Nanobody variants against an Ead/Ea22-like protein from Sinorhizobium sojae

The surface this binder covers is mostly helical. Leucines and other apolar side chains give it a greasy centre, acidic and basic residues are scattered around them, and the chain's C-terminal tail lies at one edge. The target is an Ead/Ea22-like family protein from Sinorhizobium sojae, and the sequence shown may be one domain of it. The binder is a nanobody, a single antibody domain that reaches its target mainly through three loops, CDR1, CDR2 and CDR3. These are in silico predictions: structures and outcomes alike are computed, not measured, and whether any of these designs really binds is unknown.

Target sequence: MVTLEEKDAEIERLTQAVALARSTAREELFPEMSSRIKAEREQARRAALLEALTEAEMIGNRYLDSEPDRGHGALDVAHALIAKLEADQC
Starting binder sequence: QVQLVESGGGSAQPGGSLRLSCAVSGSLSDDSIIGWFRQAPGKQRELVARISNRNGRTNYADSVKGRFTISRDNGWNTVYLQSNSLKPEDSAVYYCNVLTFDSSGGGLKSYWGQGTQVTVSS

Backbone model:
Amino acid sequence: MVTLEEKDAEIERLTQAVALARSTAREELFPEMSSRIKAEREQARRAALLEALTEAEMIGNRYLDSEPDRGHGALDVAHALIAKLEADQC
Amino acid sequence: QVQLVESGGGSAQPGGSLRLSCAVSGSLSDDSIIGWFRQAPGKQRELVARISNRNGRTNYADSVKGRFTISRDNGWNTVYLQSNSLKPEDSAVYYCNVLTFDSSGGGLKSYWGQGTQVTVSS
Repeated sequence: MVTLEEKDAEIERLTQAVALARSTAREELFPEMSSRIKAEREQARRAALLEALTEAEMIGNRYLDSEPDRGHGALDVAHALIAKLEADQC
Repeated sequence: QVQLVESGGGSAQPGGSLRLSCAVSGSLSDDSIIGWFRQAPGKQRELVARISNRNGRTNYADSVKGRFTISRDNGWNTVYLQSNSLKPEDSAVYYCNVLTFDSSGGGLKSYWGQGTQVTVSS
């Protein structure tokens, strides 16, 4: 004989199981698309990083003619940042 | 796993031209940036030009704008620096450089060639 409390507990368990199954099914149906989106975001982040490092190089280089010590210092900083990122990502 | 070999250096008269080549061994990701640097005796290395592998956008040092052109072939195995209207102050060792990320999603890598000498007589 099944009590009302036992039926309520089973309904709650089934409700949670349905919610989990819907979430799992969504992830299983689109795993390739999710992986592609993550890869595209990472590639965009990398491209933005390289563009920023290149901009730092250009800023340093701009001073080489007018303020050579400033230009060399800024260029050295840009290259030190590149080397640091190279080491950290290893 | 990227190797860079520069060629095309040599001697030129003022007002002359040279075309430098950087042969790239290996595969570069789309987010790579390729550049040319130079170093004259007694001076620090300076940026000459950069080209983005992703969109082809170029940037030049002020000292070479209008005279030098960076480009790549359609297969992009080779990056060129067309150096026109050469001046004695362009004399330097020219280096090719690549900034790239490895294909496994790993870290930033920087690769340099051995350099090629450009000498413009005074």

Residues are counted sequentially along each chain as shown, not by an antibody numbering scheme. In the starting model, the binder's CDR1 places D31 against the target's Q43, R46 and A47, and I33 against L50. From CDR2, R50 touches T54 and forms a salt bridge with E57, R54 lies on A47, and N59 meets M58. CDR3 brings L99 to L50 and I82, F101 to R46 and L50, and L108 to I82 and L85. The backbone of G106, L108 and S110 hydrogen-bonds to R46, Q89 and E86 respectively. Framework residue L47 adds contacts with E57, M58 and N61. This is the first working design. Each variant below changes the working design of the moment, and is compared with it.

1. When D31T is introduced into the working design, binding to the target is predicted to be weakened. D31 sits in CDR1 and rests on the target's Q43, R46 and A47. The model does not settle on a placement for T31, so its new contacts can't be described. A likely reason for the loss is charge: aspartate is negative and lies beside the positive R46, while threonine is neutral. D31 stays.

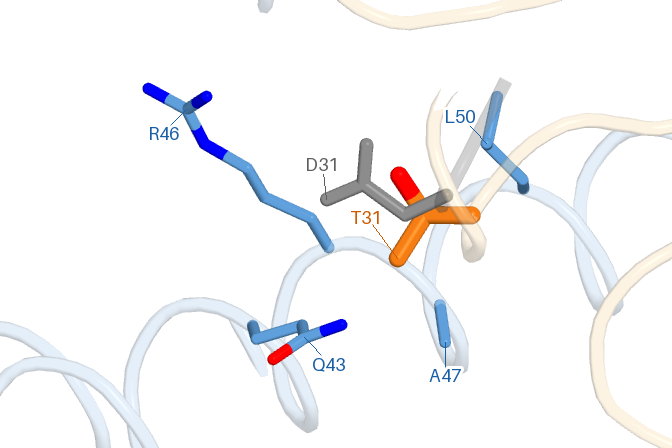
Close-up of D31T, with the old side chain in gray, the new one in orange and the target's Q43, R46, A47 and L50 in blue. Throughout, dashed lines are the polar contacts of just the one model drawn; a bond that most other predictions lack is treated as absent in the text.

2. Predicted binding to the target, given L99F, drops. L99 is a CDR3 residue that nestles against L50 and I82, two apolar side chains of the target. Where F99 goes is left uncertain by the model. Phenylalanine is also apolar, so greasiness is not what changes. Its larger, flat ring may simply fit less well in the space that leucine fills. The working design keeps L99.

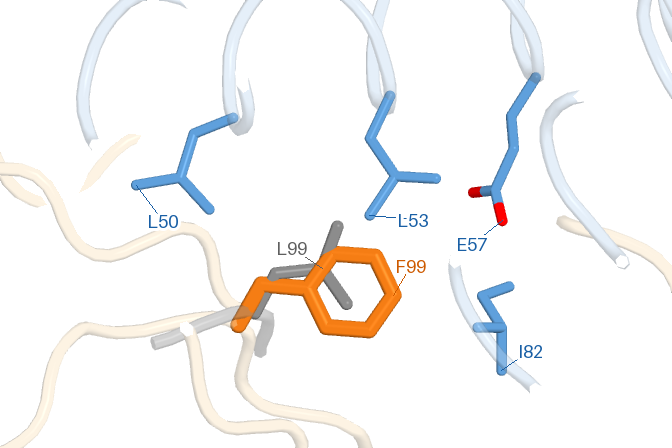
Close-up of L99F with the target's L50, L53, E57 and I82.

3. Computed for F101V: weaker binding to the target. F101, in the middle of CDR3, covers the target's L50 and also lies along R46. No reliable position emerges for V101. Valine is apolar too, but it is much smaller and has no aromatic ring, so it probably covers less of both neighbours. F101 is retained.

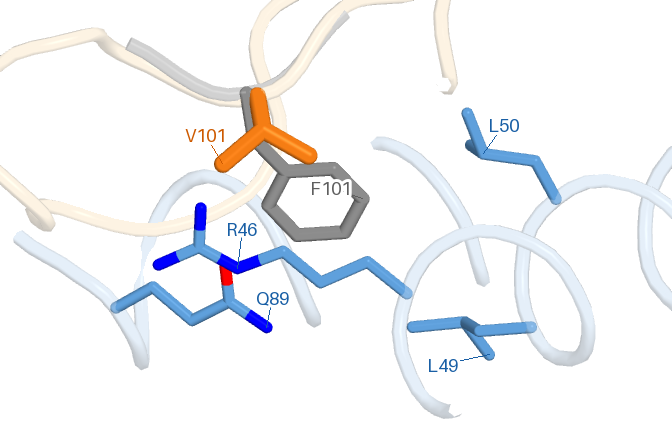
Close-up of F101V, the variant laid onto the earlier design's pose, with the target's R46, L49, L50 and Q89.

4. When G105R is introduced into the working design, binding to the target is expected to be weakened. G105 belongs to a run of three glycines in CDR3 and has no steady contact with the target in this model, so there is no lost contact to blame. The pose of R105 is unresolved as well. One plausible reading is that a long, charged side chain is hard to accommodate where glycine has none. The glycine stays in place.

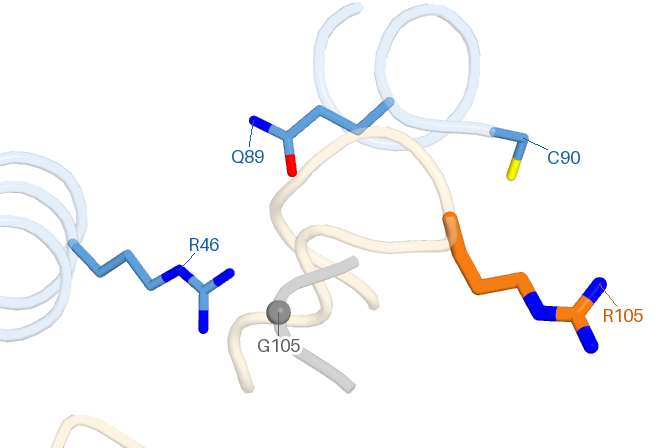
Close-up of G105R, the variant laid onto the earlier design's pose, with the target's R46, Q89 and C90.

5. Binding to the target, given L99F/G106R, drops in the prediction. Both residues are in CDR3: L99 touches L50 and I82, and the backbone of G106 hydrogen-bonds to R46. Neither new side chain is placed with confidence. L99F was already unfavorable alone, and G106R may add a problem of its own by bringing a positive charge near the target's positive R46. The pair does not show how much each mutation contributes, and neither is kept.

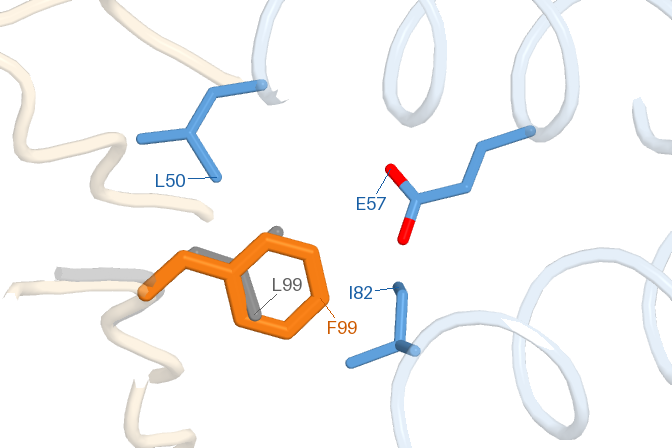
Close-up of L99F from the L99F/G106R variant, laid onto the earlier design's pose, with the target's L50, E57 and I82.

6. Computed for I33W/R50S: weaker binding to the target. I33, in CDR1, sits on L50. R50, at the start of CDR2, touches T54 and pairs its positive charge with the negative E57. The model gives no dependable position for W33 or S50. Serine is short and neutral, so it cannot form that salt bridge, which probably accounts for part of the loss. Whether tryptophan helps or hurts at position 33 can't be told from this pair. I33 and R50 both remain.

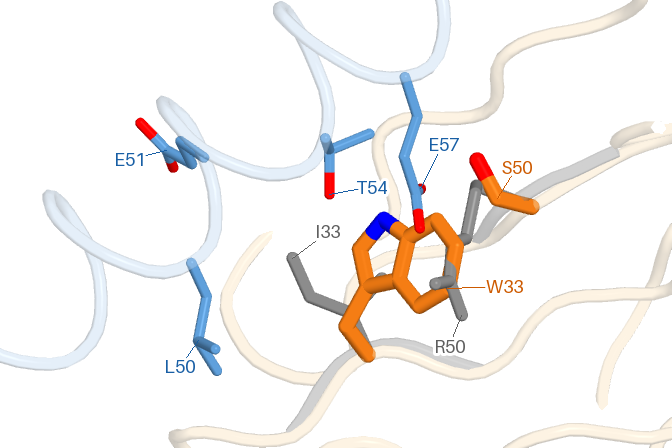
Close-up of I33W/R50S, the variant laid onto the earlier design's pose, with the target's L50, E51, T54 and E57.

7. When I33Y/R50Y is introduced into the working design, binding to the target is predicted to be weakened. The same two positions change, again at L50 and at T54 with E57, and the placement of both tyrosines is unclear. Tyrosine is large and can hydrogen-bond, but it has no positive charge to offer E57. As before, the missing salt bridge is a reasonable suspect, and the effect of Y33 remains hidden behind it. The working design is unchanged.

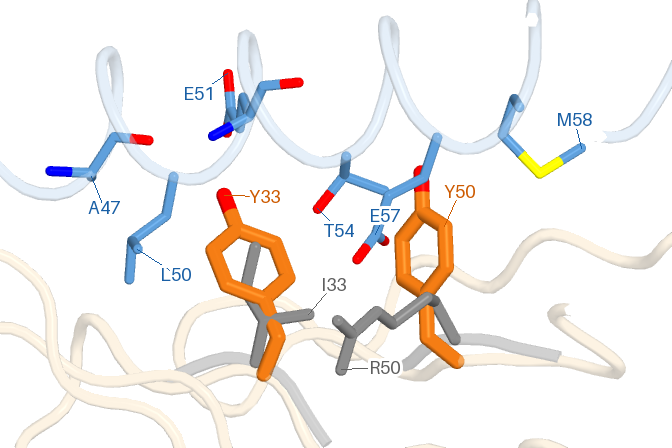
Close-up of I33Y/R50Y, the variant laid onto the earlier design's pose, with the target's A47, L50, E51, T54, E57 and M58.

8. Predicted binding to the target, given S32D, drops. S32 is a CDR1 residue that only grazes L50. How D32 would sit is not resolved. The old contact is too slight to explain much by its loss, so the newcomer is the likelier cause: a negative charge gains nothing beside an apolar leucine. S32 is kept.

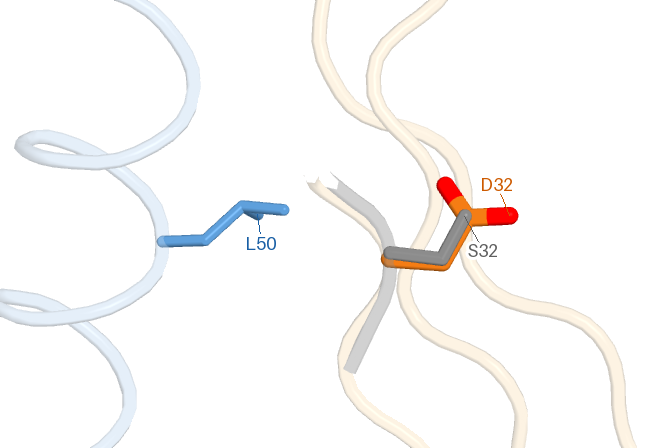
Close-up of S32D, the variant laid onto the earlier design's pose, with the target's L50.

9. Computed for L108V/S110L: weaker binding to the target. Both residues lie late in CDR3. L108 covers I82 and L85 and hydrogen-bonds to Q89 through its backbone, while S110 uses its backbone to reach E86. The model is unsure of both replacements. Valine is smaller than leucine and may cover the apolar pair less well, but S110L could be just as responsible. Both original residues stay.

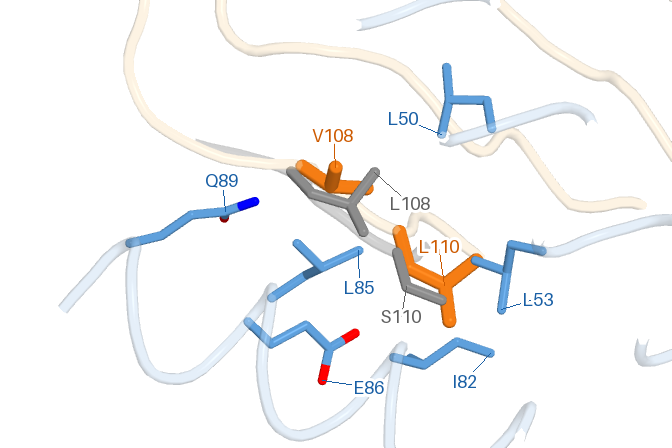
Close-up of L108V/S110L with the target's L50, L53, I82, L85, E86 and Q89.

10. When I33L is introduced into the working design, binding to the target is predicted to be improved. L33 lies on L50, just as I33 did, so the contact at this position does not explain the gain. The changes are elsewhere: N59 now touches T54, F101 reaches L85, and the backbones of G105 and the target's C90 hydrogen-bond. In exchange, L99 loses L50 and I82, and Q44 loses H72. Perhaps leucine's different shape lets the binder settle slightly differently. I33L is carried forward.

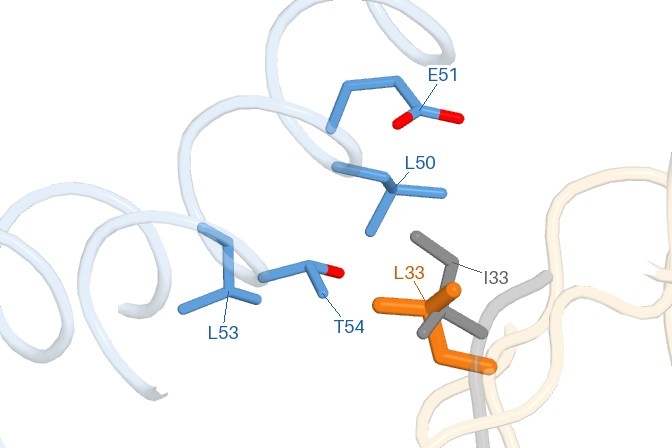
Close-up of I33L with the target's L50, E51, L53 and T54.

11. Predicted binding to the target, given D31R/F101Y, drops sharply. In the working design, which now has L33, D31 makes only light contact with Q43, R46, A47 and L50, and F101 rests on R46 and L85. Neither R31 nor Y101 is confidently positioned. The arginine puts a positive charge where the target already has R46, and repulsion there is a fair guess. The tyrosine's share can't be separated, so this is no clean verdict on it. D31 and F101 remain.

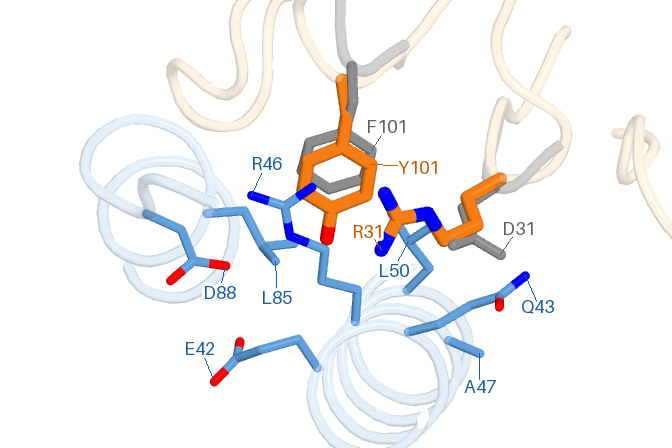
Close-up of D31R/F101Y, the variant laid onto the earlier design's pose, with the target's E42, Q43, R46, A47, L50, L85 and D88.

12. Computed for R54F: tighter binding to the target. Position 54 is in CDR2, where the arginine lies against Q43 and A47. F54 touches the same two residues, but with an apolar, aromatic side chain in place of a charged one, which probably suits the small apolar A47 better. Around it, D31 now contacts Q43 and forms a salt bridge with R46, and R50 gains a hydrogen bond to T54. R54F joins I33L in the working design.

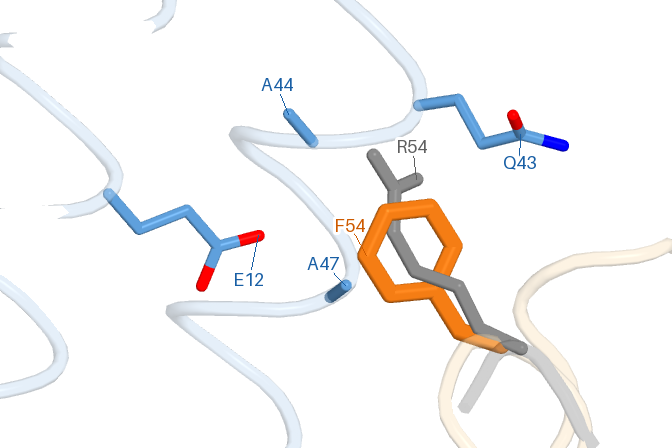
Close-up of R54F, the old binder laid onto the new pose, with the target's E12, Q43, A44 and A47.

13. When D31N is introduced into the working design, binding to the target is predicted to be greatly weakened. D31 had been touching Q43 and holding R46 by a salt bridge. N31 still lies on R46, and its side chain hydrogen-bonds to the backbone of Q43, but it is neutral and the salt bridge is gone, a likely part of the cost. CDR3 shifts too: G105 and G107 lose backbone hydrogen bonds to C90 and D88, while G106 gains one to R46. F101 picks up L50, and L108 trades L50 for I82. D31 stays.

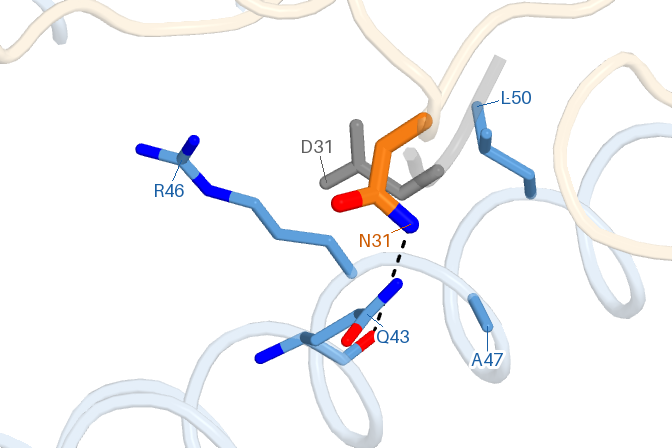
Close-up of D31N with the target's Q43, R46, A47 and L50.

14. Predicted binding to the target, given D31N/L99R, rises sharply. The starting point still has D31, in its salt bridge with R46, and L99, which by now only skims L50 and L53. N31 hydrogen-bonds to the backbone of Q43 and touches Q43 and R46. R99 forms a salt bridge with E57, and F54 moves from Q43 to L50. D31N alone was strongly unfavorable, so the gain depends on having L99R present, plausibly through the new pairing of opposite charges. L99R alone is untested, so whether it needs N31 is unknown. Both mutations are carried forward, alongside I33L and R54F.

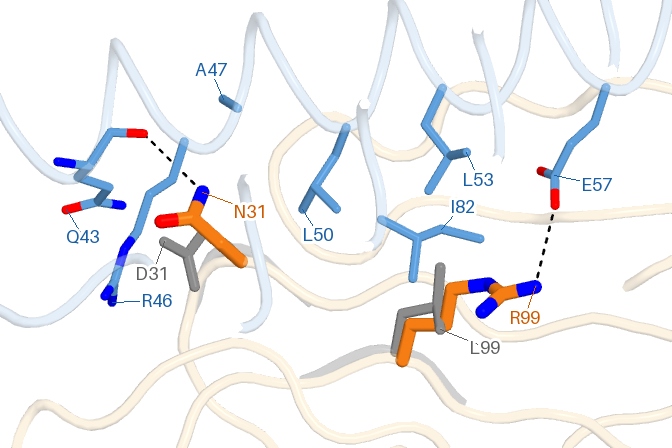
Close-up of D31N/L99R with the target's Q43, R46, A47, L50, L53, E57 and I82.

15. Computed for G107Y: much weaker binding to the target. G107, in CDR3, meets the target's tail through a hydrogen bond between its backbone and that of D88. Y107 gives that up and lies on Q89 instead. Nearby, F101 loses L85, L108 loses E86, and G105 exchanges its bond with C90 for one to R46. New contacts from Q44 to H72 and from R99 to L53 do not make up for this. A bulky side chain probably disturbs a loop that lies close to the target here. G107 is retained.

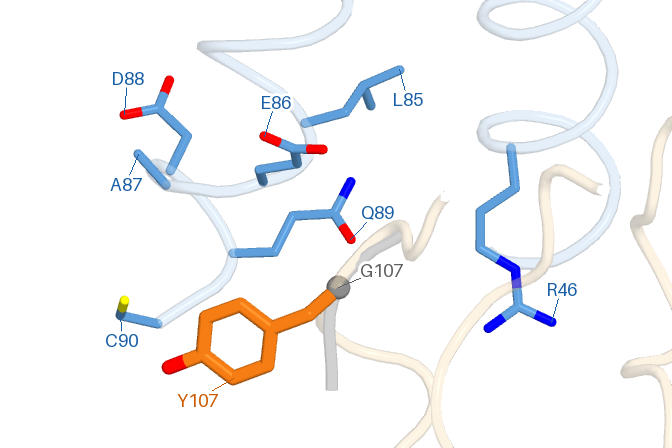
Close-up of G107Y with the target's R46, L85, E86, A87, D88, Q89 and C90.

16. When F101K is introduced into the working design, binding to the target is expected to be greatly weakened. F101 now touches R46, L50 and L85 together, making it a central apolar contact of CDR3. The model cannot say where K101 ends up. Lysine replaces an aromatic ring with a positive charge, which suits neither the two leucines nor the positive R46, and that is probably why it fares so badly. F101 stays.

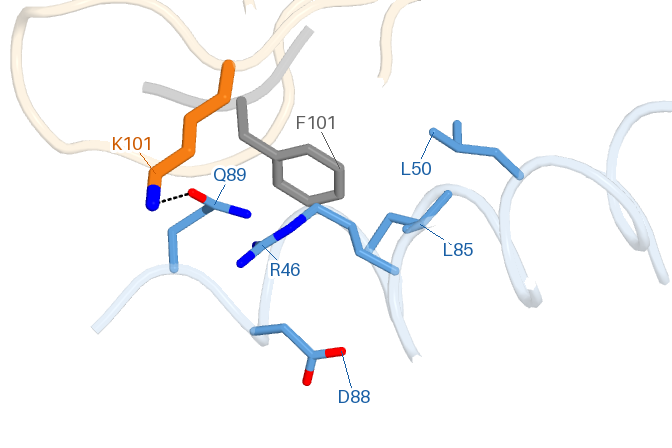
Close-up of F101K with the target's R46, L50, L85, D88 and Q89.

17. Predicted binding to the target, given G105P, drops. The backbone of G105 hydrogen-bonds to that of C90, at the very end of the target. P105 only brushes C90, and the neighbouring bond between G107 and D88 disappears as well. Proline is far more rigid than glycine, so the loop may no longer follow the tail. Elsewhere, D30 gains a hydrogen bond to Q43, and F54 leaves L50 for Q43. The glycine is kept.

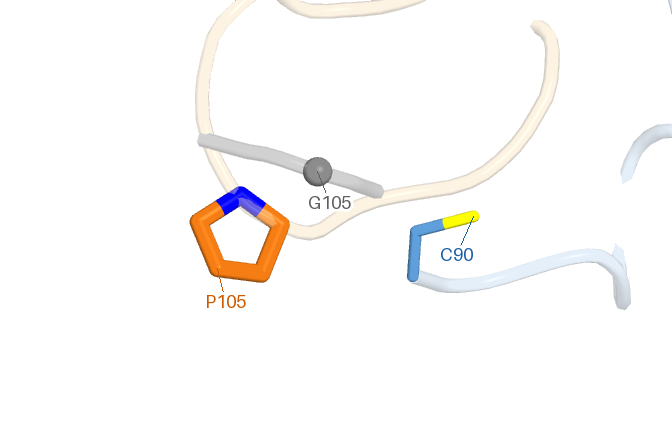
Close-up of G105P with the target's C90.

18. Computed for F101S: much weaker binding to the target. S101 retains only a faint touch on R46 and loses L50 and L85 entirely, as expected when a small polar side chain replaces a large aromatic one. The backbone bonds of G105 to C90 and G107 to D88 go too, and F54 moves from L50 to Q43. A new hydrogen bond from D30 to Q43 is little compensation. The working design holds on to F101.

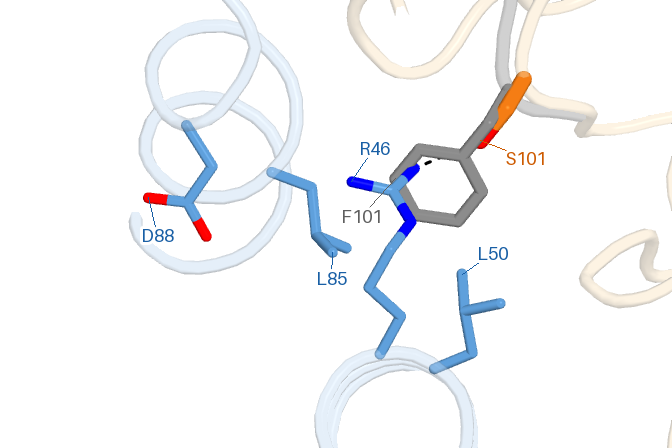
Close-up of F101S with the target's R46, L50, L85 and D88.

19. When S32D is introduced into the working design, binding to the target is predicted to be weakened. This mutation was tried earlier, but the surroundings now include N31, L33, F54 and R99. S32 still only grazes L50. D32 has no steady contact with the target, and F54 loses its hold on L50. A negative charge near that apolar patch again seems a poor match. S32 stays.

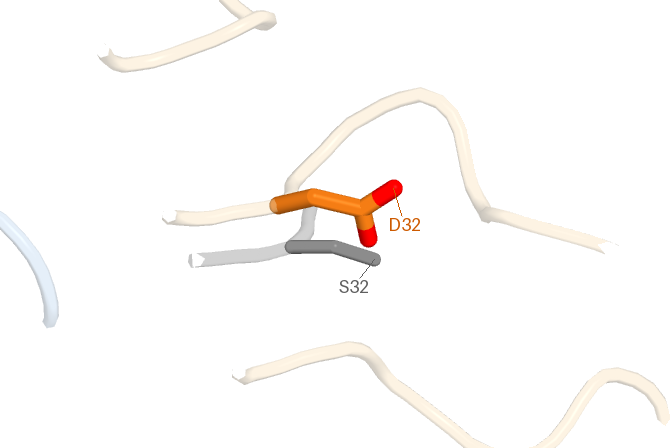
Close-up of S32D, with no target residue close enough to be drawn.

The best design overall is therefore the one from variant 14, carrying D31N, I33L, R54F and L99R. Its binding is predicted to be far tighter than that of the starting design, and the model is confident of its interface.

Final binder sequence: QVQLVESGGGSAQPGGSLRLSCAVSGSLSDNSLIGWFRQAPGKQRELVARISNFNGRTNYADSVKGRFTISRDNGWNTVYLQSNSLKPEDSAVYYCNVRTFDSSGGGLKSYWGQGTQVTVSS

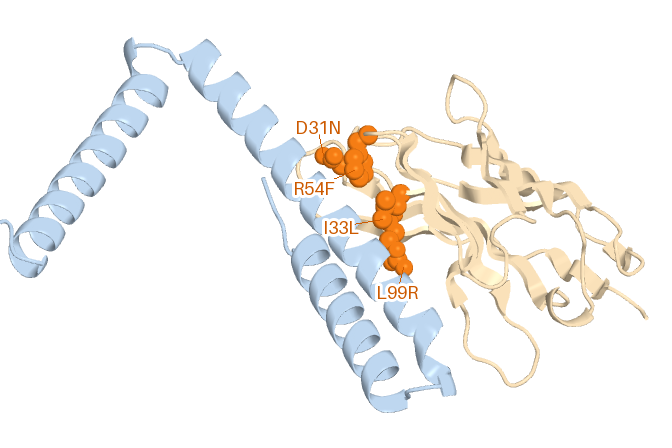
The whole final complex, with the target in pale blue, the binder in pale orange and the side chains that differ from the start as orange spheres.

What this target wants, as far as the predictions go, is an apolar centre flanked by well-matched charges, with a close-fitting glycine loop at the tail. The centre is L50, with L85 and A47 nearby. The predictions favor phenylalanine at binder position 101, where valine, serine and lysine all do worse; tyrosine was seen only together with D31R. They favor leucine over isoleucine at 33, and phenylalanine over arginine at 54. Leucine at 108 also looks worth keeping, though valine was tried there only together with S110L.

The charged partner to aim for is E57. Arginine at 50 reaches it, and so does arginine at 99 in the final design. Both replacements of R50 did worse, but each came with a change at 33. Position 31 depends on its surroundings: next to R46, aspartate is better than threonine or asparagine while L99 is present, yet asparagine belongs to the best design once R99 is there.

At 105 and 107, glycine lets the backbone meet C90 and D88, and larger residues are disfavored. G106 probably belongs with them, since its backbone bonds to R46, but it was changed only alongside L99F. The things to avoid are extra positive charge near R46, a negative charge at position 32, and bulk or stiffness in the glycine run. The final model also pairs R57 with E51 and D62 with R62, and leaves K65 close to the like-charged R62. None of those three binder positions was varied, so they remain open questions.